Substitutions in a helical minibinder against a Croceicoccus NlpC/P60 domain

The target was an NlpC/P60 domain-containing protein from Croceicoccus, or possibly one domain of it: MSNPHTVAAAEAFVGSPFRLRGRDPMTGLDCVGLIAAVTDRVGGKARPPTSYGLRNTSINAMLSSASASGLRRTENPSAGDVLLFDLGAGQFHLAVAVGPEAIVHAHAGLRKVVQGKPDPSWKRIAAWQIPTHFKD

The starting design was an 85-residue minibinder: SKKKIEKIIQKIAAYNKKEYKEFKEQAKEAEKDPALQRLFYVALKFLAKGDLKEAKFYVKVAGRRGMKKLEKILEKVIKEMKKNQ

The site centered on the target's N-terminal helix, which presented P4, H5, V7, A8, A9, E11 and A12, with target R41 and the C-terminal residues F134 to D136 nearby. The binder covered it with its third and fourth helices. All structures and binding outcomes here were computed by a predictive model, and none was measured. Each candidate was made from the running best, initially the starting design, and compared with it.

The first candidate was L39R+E54I. Binder L39, on the third helix, had only grazed target A8, while E54, on the fourth, had formed a salt bridge with target R41. The pair was predicted to bind much worse, and the model could not place it with confidence. Losing the salt bridge or bringing a long, charged side chain up against A8 could each have been responsible.

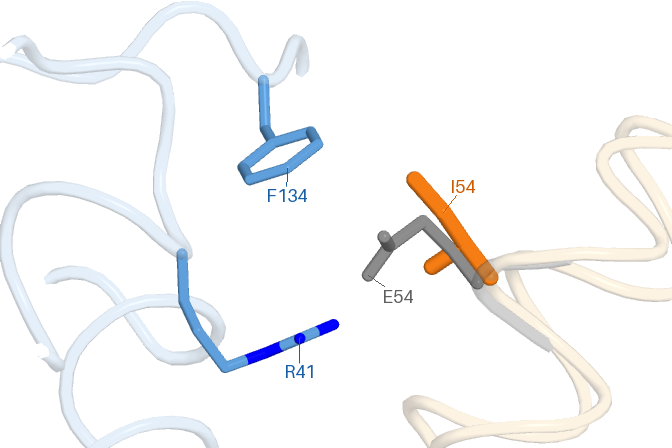
E54I near target R41 and F134, laid onto the earlier design's pose, with the old side chain in gray, the new one in orange and target residues in blue. Each close-up shows one of several predicted models, with close polar atoms joined by dashes; only those that persist from model to model count as bonds in the text.

Y58N replaced a fourth-helix tyrosine that had rested on target A8 and A9. This candidate was expected to be a much weaker binder, and it had no reliable pose. Alanines leave a fairly flat, nonpolar patch on a helix, which a broad ring can cover and a short, polar asparagine probably could not.

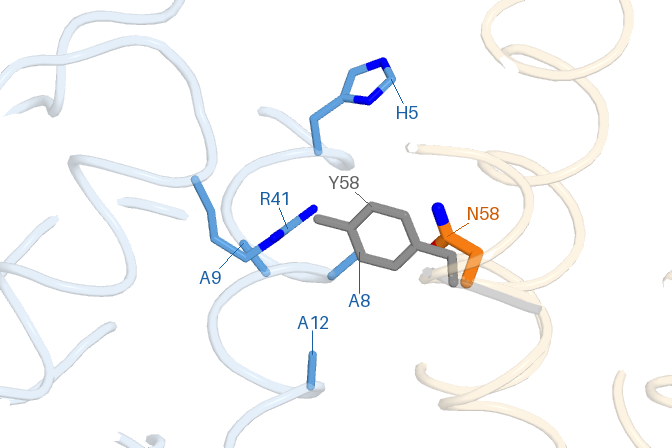
Y58N laid onto the earlier design's pose, with target H5, A8, A9, A12 and R41.

R65A shortened an arginine farther along the fourth helix, where it had hydrogen bonded to the backbone of target E11. The candidate was predicted to bind worse, and its placement was uncertain. An alanine side chain has neither the reach nor a hydrogen-bond donor, so the substitution probably removed a polar anchor at the edge of the site.

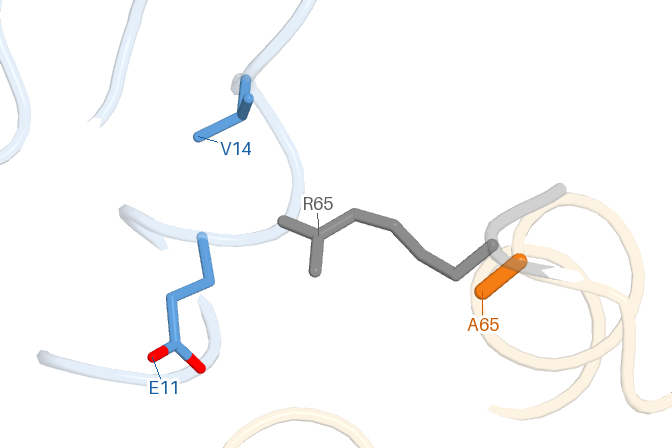
R65A with target E11 and V14.

In Y41R, the residue replaced was a third-helix tyrosine that had leaned on target P4. Predicted binding was about the same, and the starting design remained the running best. The arginine made no lasting contact with the target, which suggested that the contact between the ring and the proline had contributed little.

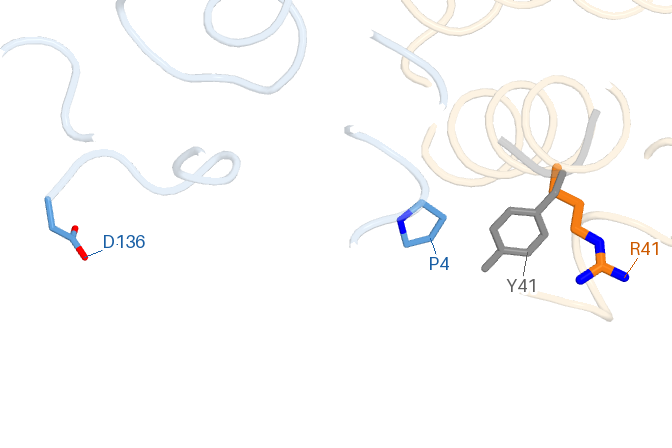
Y41R with target P4 and D136.

A35L enlarged an alanine near the start of the third helix that had lightly brushed target E11. The result was expected to be a far weaker binder. No dependable pose emerged, so the cause could only be inferred: there may have been room for a methyl group here, but not for a branched leucine.

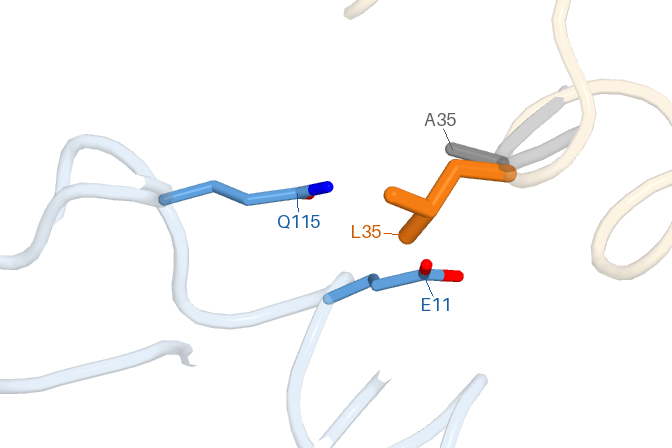
A35L laid onto the earlier design's pose, with target E11 and Q115.

R38K+Y58F made two conservative substitutions. Binder R38 had lain across target P4, V7 and A8 and formed a salt bridge with E11, and Y58 had covered A8 and A9. Together they were predicted to bind much worse, with no trustworthy pose. Lysine kept the charge but lost the flat guanidinium group, and phenylalanine kept the ring but lost the hydroxyl. Neither was tested alone, so the loss could not be assigned to one of them.

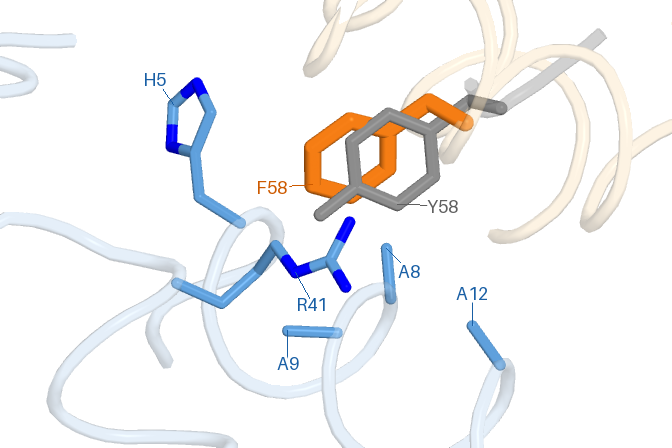
Y58F with target H5, A8, A9, A12 and R41.

Y58L put an aliphatic side chain in place of the tyrosine over target A8 and A9. This candidate was expected to be a much weaker binder, and the model did not settle on a pose. Since polar asparagine and nonpolar leucine had both fared badly, the position appeared to need something more specific than hydrophobicity, perhaps the tyrosine's length, flat face or hydroxyl.

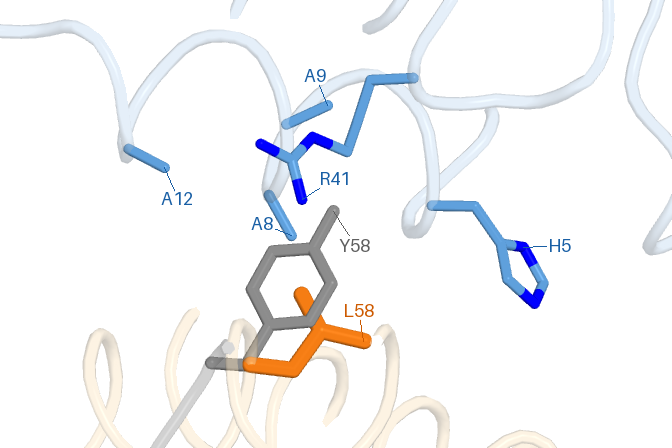
Y58L with target H5, A8, A9, A12 and R41.

F46Y+F57L altered a phenylalanine on each contacting helix. Binder F46 had sat against target H5 and F134, and F57 against A12 and R41. The candidate was predicted to bind far worse and could not be positioned reliably. The added hydroxyl at 46 may have lacked space or a partner, or the smaller leucine at 57 may have left a gap.

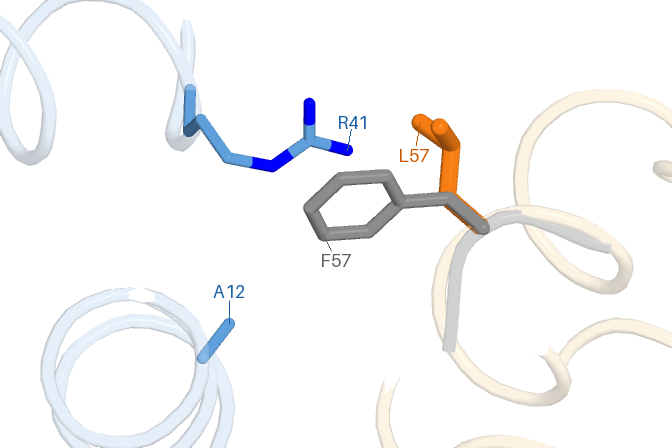
F57L laid onto the earlier design's pose, with target A12 and R41.

R38L+K49H replaced two basic residues on the third helix. Binder R38 had contacted target P4, V7 and A8 and paired with E11, whereas K49 had only skimmed target K135. This candidate was predicted to bind much better and became the running best, so both substitutions were carried forward.

L38 lay against target P4 and V7, and H49 had no persistent target contact. Elsewhere, binder K45 gained contact with target H5, and R65 formed a salt bridge with E11, which therefore still had a charged partner. Leucine plausibly suited the nonpolar proline and valine better than arginine had, though removing a lysine near target K135 may also have eased charge repulsion. The separate contributions were not established.

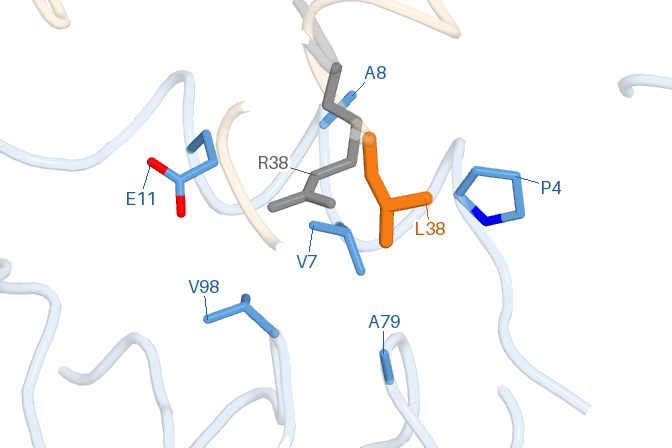
R38L with target P4, V7, A8, E11, A79 and V98.

H49N+R64M was built on that new background. Binder H49 had no stable hold on the target, while R64, on the fourth helix, had hydrogen bonded to the backbone of target A12. The pair was expected to be a far weaker binder, and its pose was uncertain. Methionine cannot donate a side-chain hydrogen bond, making position 64 the more obvious suspect, but an effect of H49N could not be excluded.

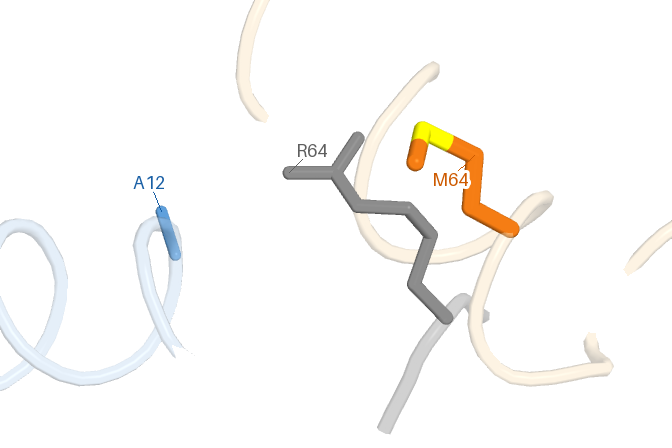
R64M with target A12.

L39Q introduced an amide where the running best had a leucine packed against target A8. It was predicted to bind much worse. The glutamine still touched A8 and even hydrogen bonded to its backbone, and binder K45 gained contact with target F134. However, target E11 lost both its packing with binder A35 and its salt bridge with R65. The polar side chain may have shifted the binder enough to cost more than the new hydrogen bond returned.

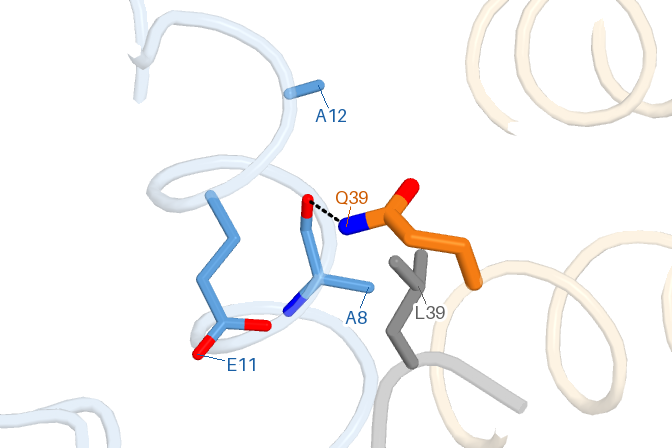
L39Q with target A8, E11 and A12.

V42A trimmed a valine in the middle of the third helix that had pressed on target A8. A much weaker binder was expected from this substitution, and no convincing pose was found. Removing two methyl groups probably opened a cavity in the center of the interface, which the target's own small alanine could not fill.

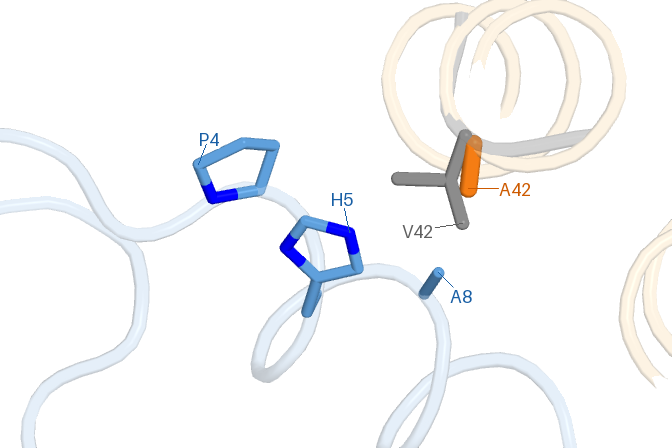
V42A laid onto the earlier design's pose, with target P4, H5 and A8.

E54R+R64E reversed two charges on the fourth helix. Binder E54 had paired with target R41, and R64 had bonded to the backbone of target A12. The candidate was predicted to bind worse. It adopted a different pose, in which R54 packed against target D86 and formed a salt bridge with it, while E64 made no consistent contact. In the original pose, R54 would have faced another arginine and E64 could not have donated the hydrogen bond, which may explain the move.

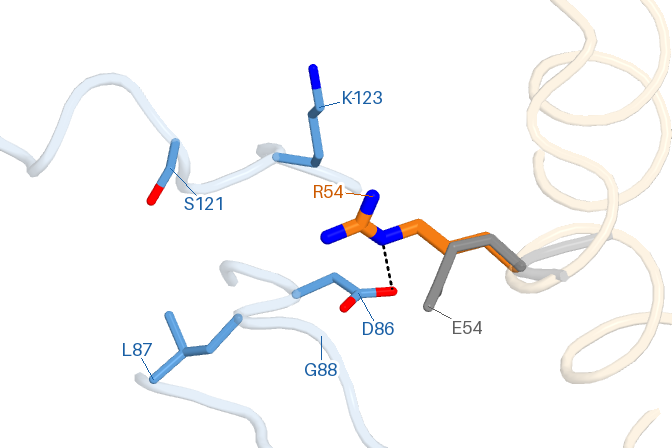
E54R with the old binder laid onto the new pose, showing target D86, L87, G88, S121 and K123.

F46L exchanged the ring that had contacted target H5 and F134 for a smaller nonpolar side chain. This candidate was expected to be a weaker binder. L46 still reached F134 but no longer touched H5. Binder K45 also lost its packing on H5, while Y58 gained packing and a hydrogen bond there. Phenylalanine seemed better able to span both target rings, and the rearrangement apparently did not make up for its loss.

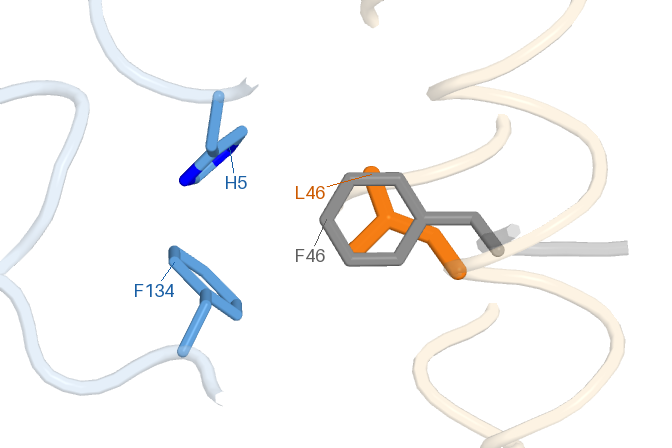
F46L with target H5 and F134.

I8L changed a first-helix isoleucine that had made no regular contact with the target. The candidate was predicted to bind better, and it became the running best with L8 carried forward. The leucine had no regular target contact either, so the contacts did not explain the gain. Leucine favors helices more than the beta-branched isoleucine does, and an indirect effect through the binder's fold was possible.

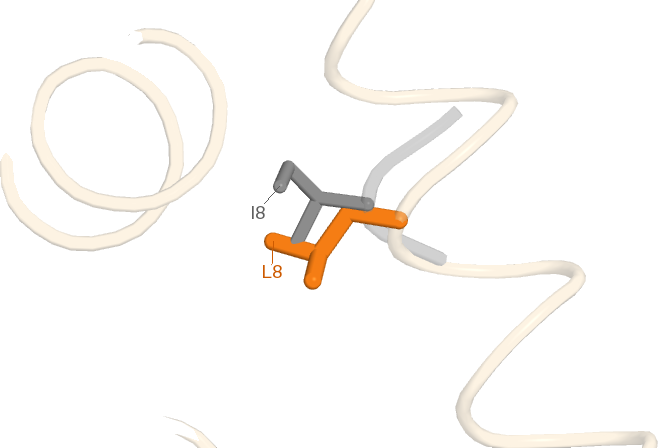
I8L, with no target residue close enough to be drawn.

S1M+K45S combined a substitution at the binder's N-terminus with one on its third helix. S1 had not engaged the target. K45 had packed against target H5 and D136 and hydrogen bonded to H5 and the backbone of K135. The pair was predicted to bind far worse, and the I8L design remained the running best.

Neither new residue held a target contact. Binder L38 gained packing on target A8 and R65 a hydrogen bond to the E11 backbone, but binder D33, A35 and Y41 lost their contacts with target Q115, V98 and P4, respectively. Serine was probably too short to link the target's first helix and C-terminal tail as lysine had, although K45S was not tested alone.

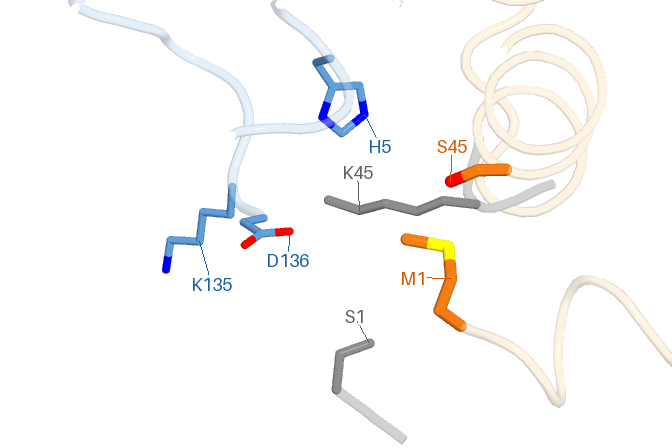
K45S and S1M, with target H5, K135 and D136.

The best design overall carried I8L+R38L+K49H: SKKKIEKLIQKIAAYNKKEYKEFKEQAKEAEKDPALQLLFYVALKFLAHGDLKEAKFYVKVAGRRGMKKLEKILEKVIKEMKKNQ

It was predicted to bind much better than the starting design, with a confidently modelled interface.

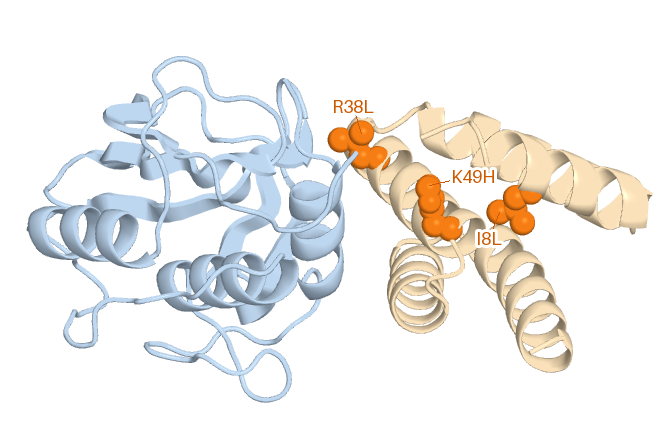
The whole final complex, with the target in pale blue, the binder in pale orange and the side chains that differ from the start as orange spheres.

For this target, the predictions favored a close nonpolar fit over the N-terminal helix. Binder L38 lay on target P4 and V7, L39 on A8, and V42 on P4, H5 and A8, while position 35, beside target E11 and V98, did better with alanine than leucine. Aromatic residues flanked this core: F46 against target H5 and F134, Y58 against A8 and R41, to which it also hydrogen bonded, and F57 against A12 and R41. Y41 tolerated arginine, and leucine was preferred to isoleucine at position 8, away from the interface.

Around the rim, the predictions favored long basic side chains at binder 45, reaching target H5, K135 and D136, at 64, reaching the A12 backbone, and at 65, pairing with E11. They also favored an acid at 54 opposite target R41. The evidence for 38, 45, 54, 57 and 64 came only from paired substitutions and was less certain. The predictions argued against shrinking 42, 46, 58 or 65, enlarging 35, placing a polar side chain at 39, or reversing the charges at 54 and 64 together, even where a new hydrogen bond or salt bridge appeared in exchange.